Target, the pyrrolo-quinoline quinone repeat domain-containing protein of Sandaracinus amylolyticus: MHRENADERSILVVAGNAEICGYERATGRLLWKHELTTKILGMTAKLGGAVDLEIRAGRVYVTSRQAILCLDYRTGTKIGEVKLASSSLRPTLLVDGDHLYVASSTTIECFTMNGERVWGVQRDGMFGSDGFALGFPGNIRQGDERGDG

Starting minibinder: MKLKLKLAAIIPLADGDPAMLWMFYDSEKKTVYVARPEDVDEDGEEWDIDEDAIMLRLNLESPEDRNRAIMILQVAYGDDWEEALEELVS

A model of the two together, with the target as the first chain:
Amino acid sequence: MHRENADERSILVVAGNAEICGYERATGRLLWKHELTTKILGMTAKLGGAVDLEIRAGRVYVTSRQAILCLDYRTGTKIGEVKLASSSLRPTLLVDGDHLYVASSTTIECFTMNGERVWGVQRDGMFGSDGFALGFPGNIRQGDERGDG
Amino acid sequence: MKLKLKLAAIIPLADGDPAMLWMFYDSEKKTVYVARPEDVDEDGEEWDIDEDAIMLRLNLESPEDRNRAIMILQVAYGDDWEEALEELVS
């Protein structure tokens, strides 16, 4: 018998309001919650705003301003974090093959799935820009535009 | 030193009421100074900021310091952070 592992798709991940939550697909029961925070002068600040989300091979990758966070899909616990070279309200994240690609304000970067930086490219004139699109044939991520009231 | 207050950064906290940080800018040094409101003294239209009141000193010509300043503005101002940065350095 061959089917995709149902366990790999049993949790709906929802990100927003400085939280990432996992809900049981079949029932809507909350299974886990991860708060998005950062330290500012020793204070634990909430990281509100939009995030970009990718789920691959039992890992949840979330962009948050200056970082990519990696959470365990089953438990929501933080596995790791990678710092980006530039800041953006919503970096656009694409997972393809065994790599992470991220576009942020002034940089495009490539990381391994374990967070090792493979390469980076500096870009001009992109401070505060969002709405990047990243893609390979058959795998395209469209970033949302900021600004609707 | 004496600088004008440029911005109040209200920081939402996970475990309490929001914190307020004040941000000042010295255009000659291209440096942002962060202090608590209660730690600086008003002097006319500027504030006296003693060395021991400075919580952060961020040289915007340093990429690391600039990214740190941007993070604070993003947390405090959200989508308006770029406009806030323009006001801070104006």
């Amino acid at each position: 018998m061959h089917r995709e592992n149902a366990d790999e798709r049993s949790i709906l991940v929802v990100a927003g309001n400085a939280e990432i939550c996992g809900y049981e697909r079949a029932t809507g029961r909350l299974l886990w919650k991860h708060e998005l925070t950062t330290k500012i002068l020793g204070m634990t600040a909430k990281l509100g705003g939009a995030v970009d989300l990718e789920i691959r091979a039992g890992r949840v990758y979330v962009t948050s301003r200056q970082a990519i966070l990696c959470l365990d899909y089953r438990t929501g616990t933080k596995i790791g974090e990678v710092k980006l070279a530039s800041s953006s309200l919503r970096p656009t994240l694409l997972v393809d093959g065994d790599h992470l690609y991220v576009a942020s304000s002034t940089t495009i970067e490539c990381f391994t799935m374990n967070g090792e930086r493979v390469w980076g490219v500096q870009r001009d004139g992109m401070f505060g820009s969002d709405g990047f699109a990243l893609g390979f044939p058959g795998n395209i991520r469209q970033g949302d535009e900021r600004g609707d009231g | 030193m004496k600088l004008k207050l440029k911005l109040a950064a209200i920081i939402p906290l996970a475990d309490g009421d929001p914190a307020m940080l004040w941000m000042f800018y010295d255009s000659e040094k291209k440096t942002v100074y962060v202090a608590r409101p209660e730690d600086v003294d008003e002097d006319g239209e500027e504030w006296d900021i003693d060395e021991d009141a400075i919580m952060l000193r961020l040289n915007l010509e340093s990429p690391e310091d600039r990214n740190r300043a941007i993070m604070i503005l993003q947390v405090a101002y959200g989508d308006d952070w770029e406009e806030a940065l323009e006001e801070l350095v104006s």

All structures and binding effects described here were predicted by computer rather than measured.

## Step 1: Position 34

Val34→Leu, in the binder's third strand, left predicted affinity essentially unchanged. Both side chains only grazed target Leu41, so the extra carbon added no real packing. The starting design remained the template, the best design so far, on which each new change was made.

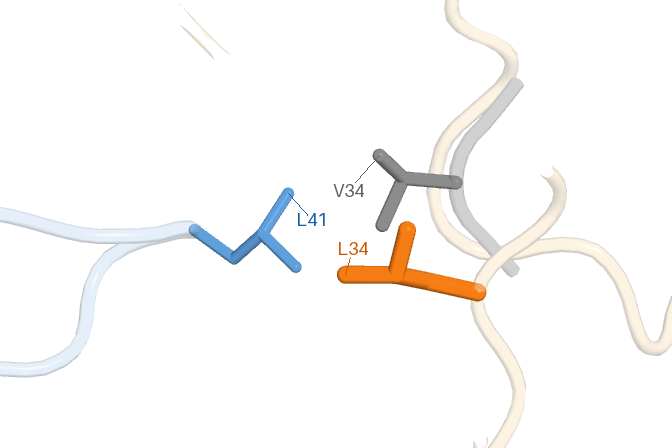
Val34→Leu beside target Leu41, with the old side chain in gray, the new one in orange and target residues in blue. Dashes in these pictures mark polar contacts in a single prediction; a bond that most other predictions lack is treated as absent in the text.

## Step 2: Position 55

With Met55→Pro, in a binder loop, the modelled interface improved greatly. Proline rested against target Leu41, as methionine had, but contacts shifted elsewhere. Binder Glu64 gained a salt bridge to target Lys83, and binder Met71 and Gln74 gained packing on target Thr38 and Ser88, respectively, while some other packing was lost. Replacing a long side chain with a compact one may have let the binder settle differently. This design became the template.

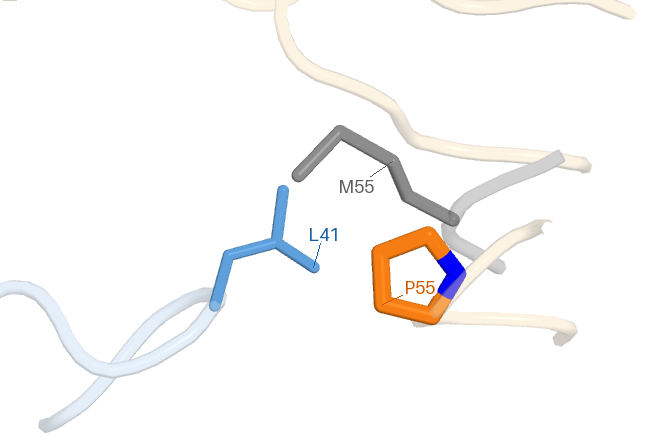
Met55→Pro beside target Leu41.

## Step 3: Position 68

Arg68→Asn, in the binder's first helix, was expected to enhance affinity. Arginine had hydrogen-bonded to the backbone of target Lys39, whereas the shorter asparagine bonded to target Gln66 and Lys83. A neutral amide plausibly suited the neighborhood of these lysines better than another positive charge. The change was carried forward.

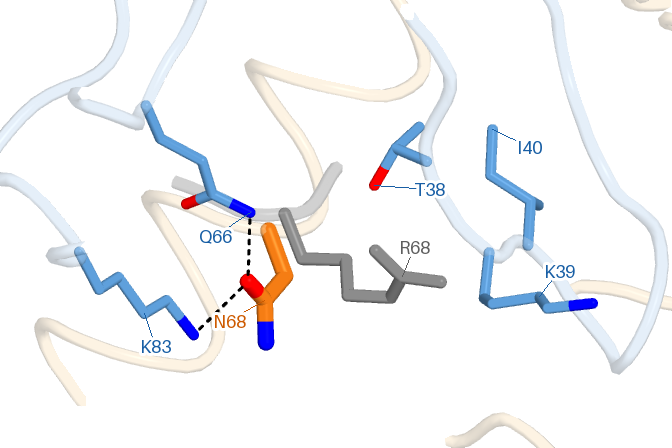
Arg68→Asn with target Lys39, Gln66 and Lys83.

## Step 4: Position 67

After Asn67→Gln, in the same helix, predicted affinity was much lower. Asparagine had packed against target Ser86, but glutamine made only glancing contact with target Gln66 and the stretch from Lys83 to Ser87. Binder Glu64 also lost its salt bridge, and binder Asn68 its bond to target Gln66. One extra methylene apparently disturbed a close polar fit, so Asn67 stayed.

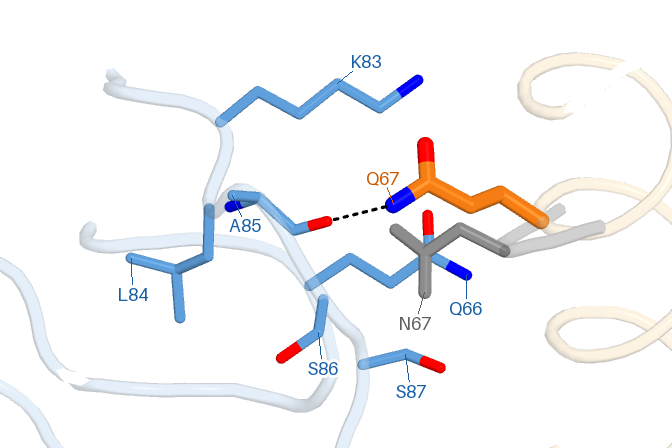
Asn67→Gln with target Gln66 and Lys83 through Ser87.

## Step 5: Positions 23 and 68

The modelled interface improved with Met23→Phe + Asn68→Asp. Aspartate preserved the hydrogen bond to target Gln66 and turned the bond to target Lys83 into a salt bridge. Binder position 23, in the second strand, had no lasting target contact with either side chain. Charge pairing is an attractive explanation, but neither change was tested alone, and phenylalanine could have acted through the binder's fold. Both entered the template.

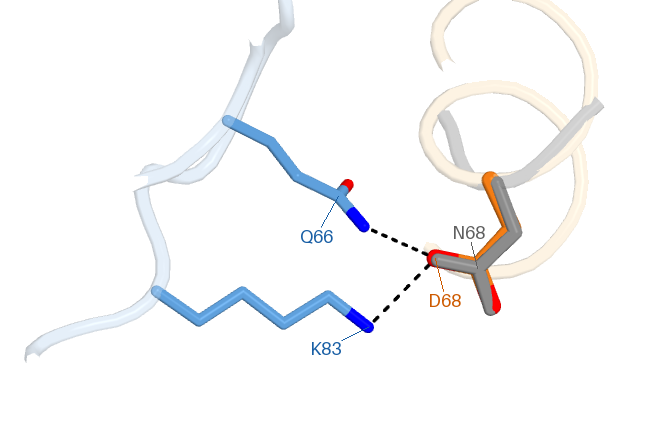
Asn68→Asp with target Gln66 and Lys83.

## Step 6: Positions 36 and 72

Arg36→Ile + Ile72→Val was predicted to be harmless, though no real help. In a binder loop, Arg36 had packed against target Met43, while isoleucine merely brushed target Met43 and Leu41. In the first helix, valine took over the packing of binder Ile72 on target Ile40, suggesting some tolerance for a smaller nonpolar side chain. The template was unchanged.

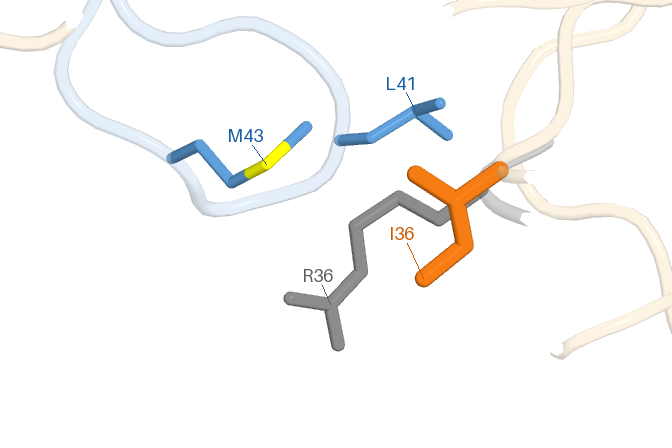
Arg36→Ile with target Leu41 and Met43.

## Step 7: Positions 12 and 72

Pro12→Ala + Ile72→Asn was expected to reduce affinity sharply. Alanine retained the binder loop's backbone hydrogen bond to target Lys46 but lost proline's packing there. Asparagine still lay against target Ile40, placing a polar amide on a hydrocarbon surface. Binder Asn67 also lost hydrogen bonds to target Gln66 and the Leu84 backbone. Either change could have contributed, and neither was kept.

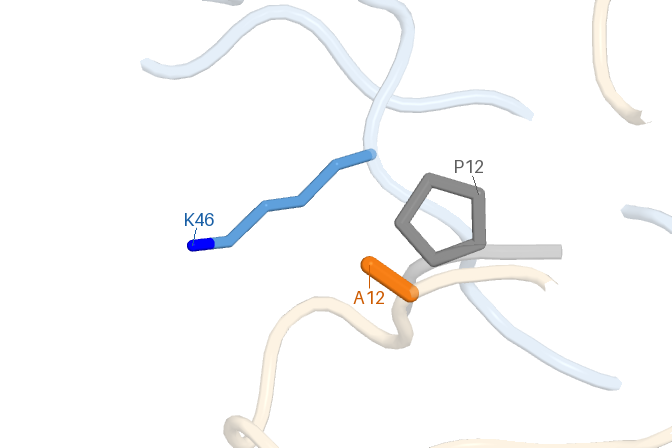
Pro12→Ala beside target Lys46.

## Step 8: Position 55

Pro55→Thr made little difference to the modelled interface. Threonine only skimmed target Leu41, where proline had packed. Neither the ring nor its firmer contact therefore seemed essential, and the gain in step 2 may have come mostly from removing methionine's length. The template kept proline.

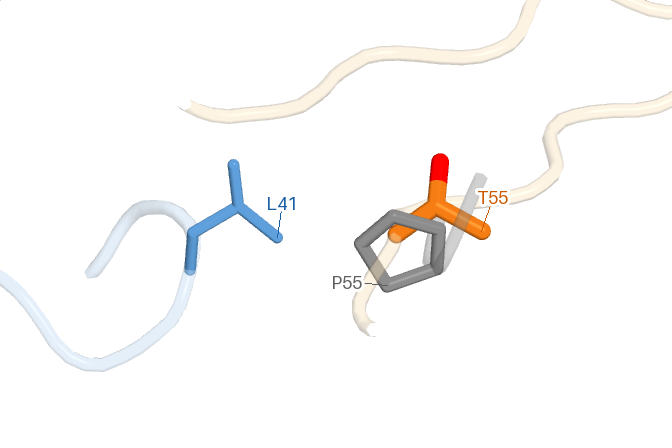
Pro55→Thr beside target Leu41.

## Step 9: Position 21

Leu21→Gln, in the binder's second strand, was predicted to be very harmful. Leucine had made only light contact with target Ile40, Leu41 and Met43, yet with glutamine the binder could not be placed reliably on the target. An amide may have been costly beside this hydrophobic patch, or may have unsettled the binder's own packing. Leucine was retained.

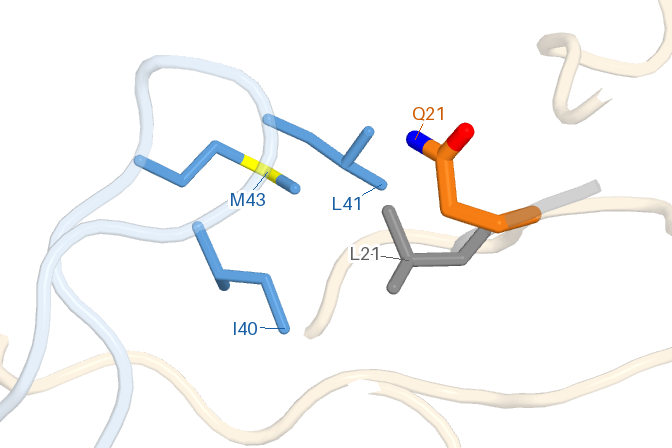
Leu21→Gln with target Ile40, Leu41 and Met43.

## Step 10: Position 68

The modelled interface deteriorated badly with Asp68→Tyr. Tyrosine gave up aspartate's bonds to target Gln66 and Lys83 and reached the backbone of target Lys39, as arginine once had. Binder Glu64 lost its salt bridge too, and binder Asn67 lost hydrogen bonds. Together, the variants suggested that this position needed a short polar side chain able to engage both of aspartate's partners. Asp68 stayed.

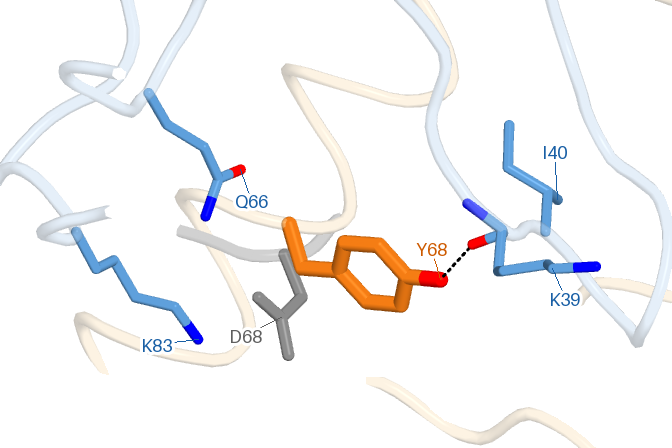
Asp68→Tyr with target Lys39, Gln66 and Lys83.

## Step 11: Position 75

Predicted affinity was lower after Val75→Gln, in the binder's first helix. Glutamine kept valine's packing on target Ile40, added packing on target Leu47, and hydrogen-bonded to target Arg65 and the Lys46 backbone. The added contacts do not explain the decline, though they may have failed to repay the cost of stripping water from an amide. The template kept valine.

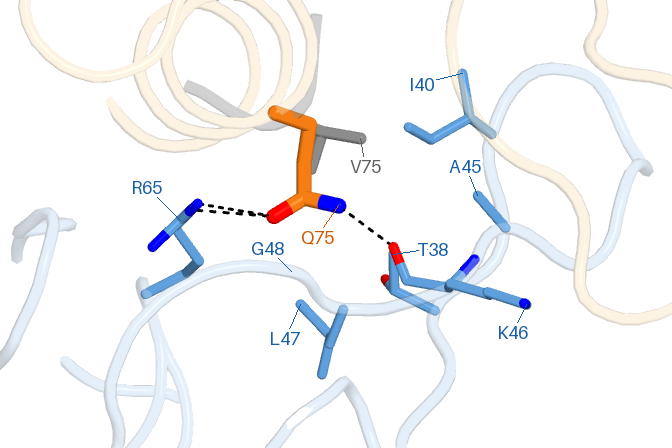
Val75→Gln with target Ile40, Lys46, Leu47 and Arg65.

## Step 12: Positions 13 and 55

Leu13→Phe + Pro55→Met was expected to reduce affinity severely. Binder Leu13 had packed on target Met43 and Ala45, and binder Pro55 on target Leu41, but the variant had no trustworthy bound arrangement. Methionine had already fared poorly against proline in step 2, so the aromatic ring could not be blamed alone, although it may have crowded its loop. Both changes were discarded.

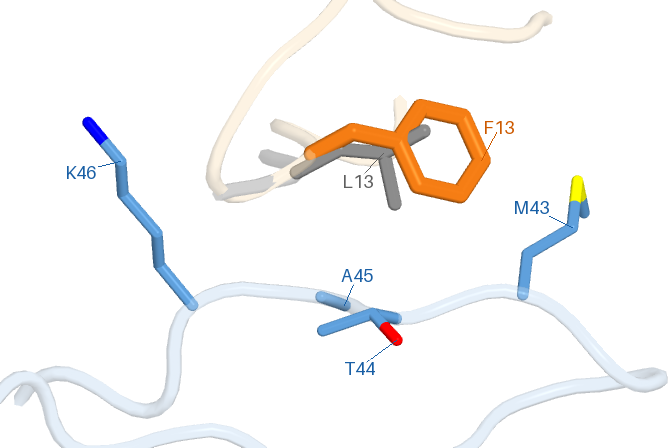
Leu13→Phe with target Met43 through Lys46.

## Step 13: Positions 11 and 55

Ile11→Phe + Pro55→Ala gave much lower predicted affinity. In the binder's first strand, phenylalanine packed on target Ile40, which isoleucine had only grazed, and alanine maintained the contact with target Leu41. Binder Leu21 gained packing, but binder Asn67 lost its bond to the target Leu84 backbone, and binder Met71 lost contact with target Thr38. The larger ring may have shifted the binder, although alanine's share was unknown. The pair was dropped.

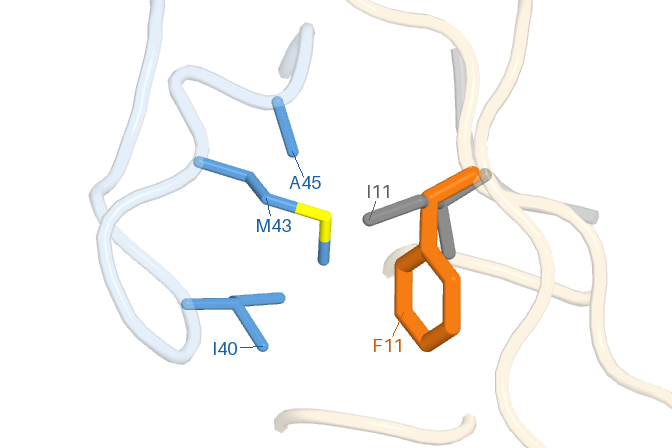
Ile11→Phe with target Ile40, Met43 and Ala45.

## Step 14: Positions 12 and 79

With Pro12→Gly + Asp79→Leu, both in binder loops, the modelled interface held about steady. Glycine kept the backbone bond to target Lys46 without proline's packing, while leucine packed on target Leu89, which aspartate had scarcely reached. The effects may have cancelled. Alternatively, proline was dispensable, which would point toward binder Asn72 as the problem in step 7. The template stood.

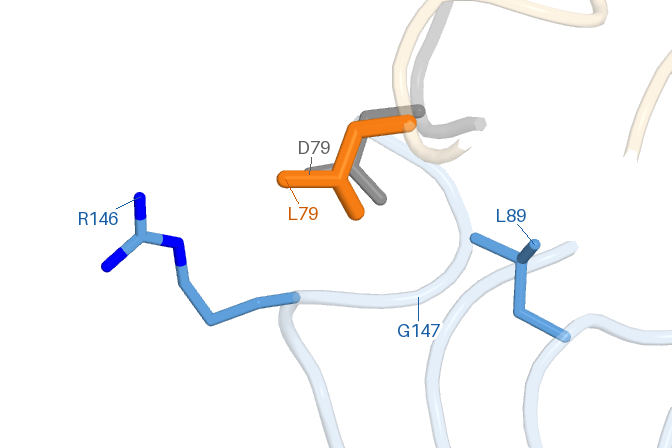
Asp79→Leu with target Leu89, Arg146 and Gly147.

## Step 15: Position 74

Gln74→Arg, in the binder's first helix, was predicted to be strongly harmful. Glutamine had hydrogen-bonded to both the backbone and side chain of target Ser87 and packed along target Ser87 to Leu89. Arginine lost these contacts and lay against target Arg65, with target Arg90 close by. Charge repulsion probably compounded the loss of hydrogen bonds, and Gln74 was kept.

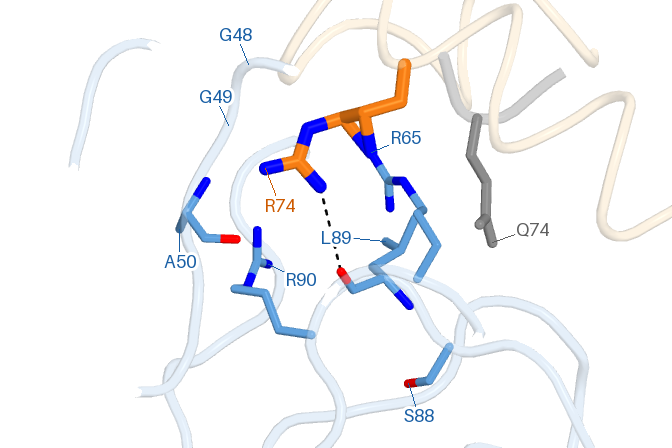
Gln74→Arg with target Arg65, Ser88, Leu89 and Arg90.

## Step 16: Position 71

Met71→Gln, also in that helix, made the modelled interface deteriorate. Glutamine still packed on target Arg65 and Gln66, but exchanged methionine's packing on target Thr38 for a hydrogen bond. As at binder position 75, a new polar bond apparently did not make up for losing a nonpolar side chain. Methionine remained.

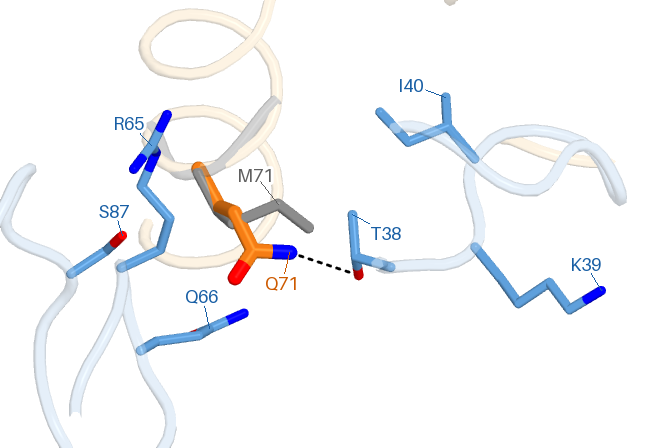
Met71→Gln with target Thr38, Arg65 and Gln66.

## The final design

The best design was the template from step 5, carrying Met23→Phe + Met55→Pro + Arg68→Asp relative to the start. Its interface was modelled with confidence, and its predicted affinity was much higher than the starting design's.

Final sequence: MKLKLKLAAIIPLADGDPAMLWFFYDSEKKTVYVARPEDVDEDGEEWDIDEDAIPLRLNLESPEDRNDAIMILQVAYGDDWEEALEELVS

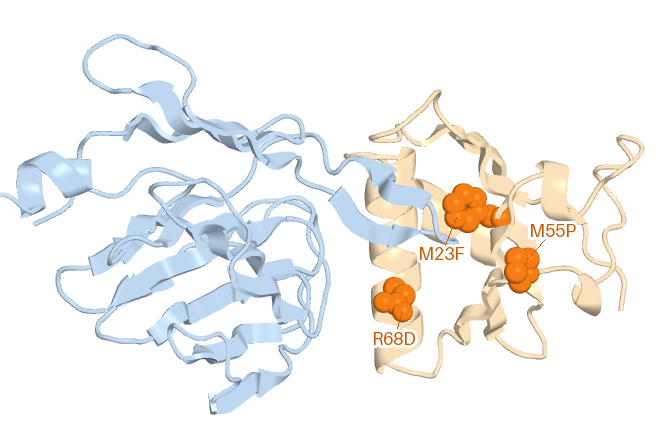
The final complex, with the target in pale blue, the binder in pale orange and side chains that differ from the start as orange spheres.

## What this target wants

The predictions favored a precise polar fit along the binder's first helix. Glu64 and a short Asp68 paired with target Lys83, Asn67 bonded to target Gln66 and the backbone of target Leu84, Ala85 and Ser87, and Gln74 engaged target Ser87. Longer side chains at binder positions 67 and 68 were disfavored, as was positive charge at 74, near the target's arginines.

Around target Ile40, Leu41 and Met43, the predictions favored moderately sized nonpolar side chains, such as binder Leu13, Leu21, Ile72 and Val75, with Met71 alongside and a compact proline or threonine at 55. Binder positions 12 and 14 added backbone hydrogen bonds to target Lys46 and Thr44, respectively. Glutamine at binder positions 21, 71 or 75 lowered predicted affinity even where it added hydrogen bonds. Phenylalanine at 11 or 13 and asparagine at 72 also looked worth avoiding, though each was tested only alongside another change.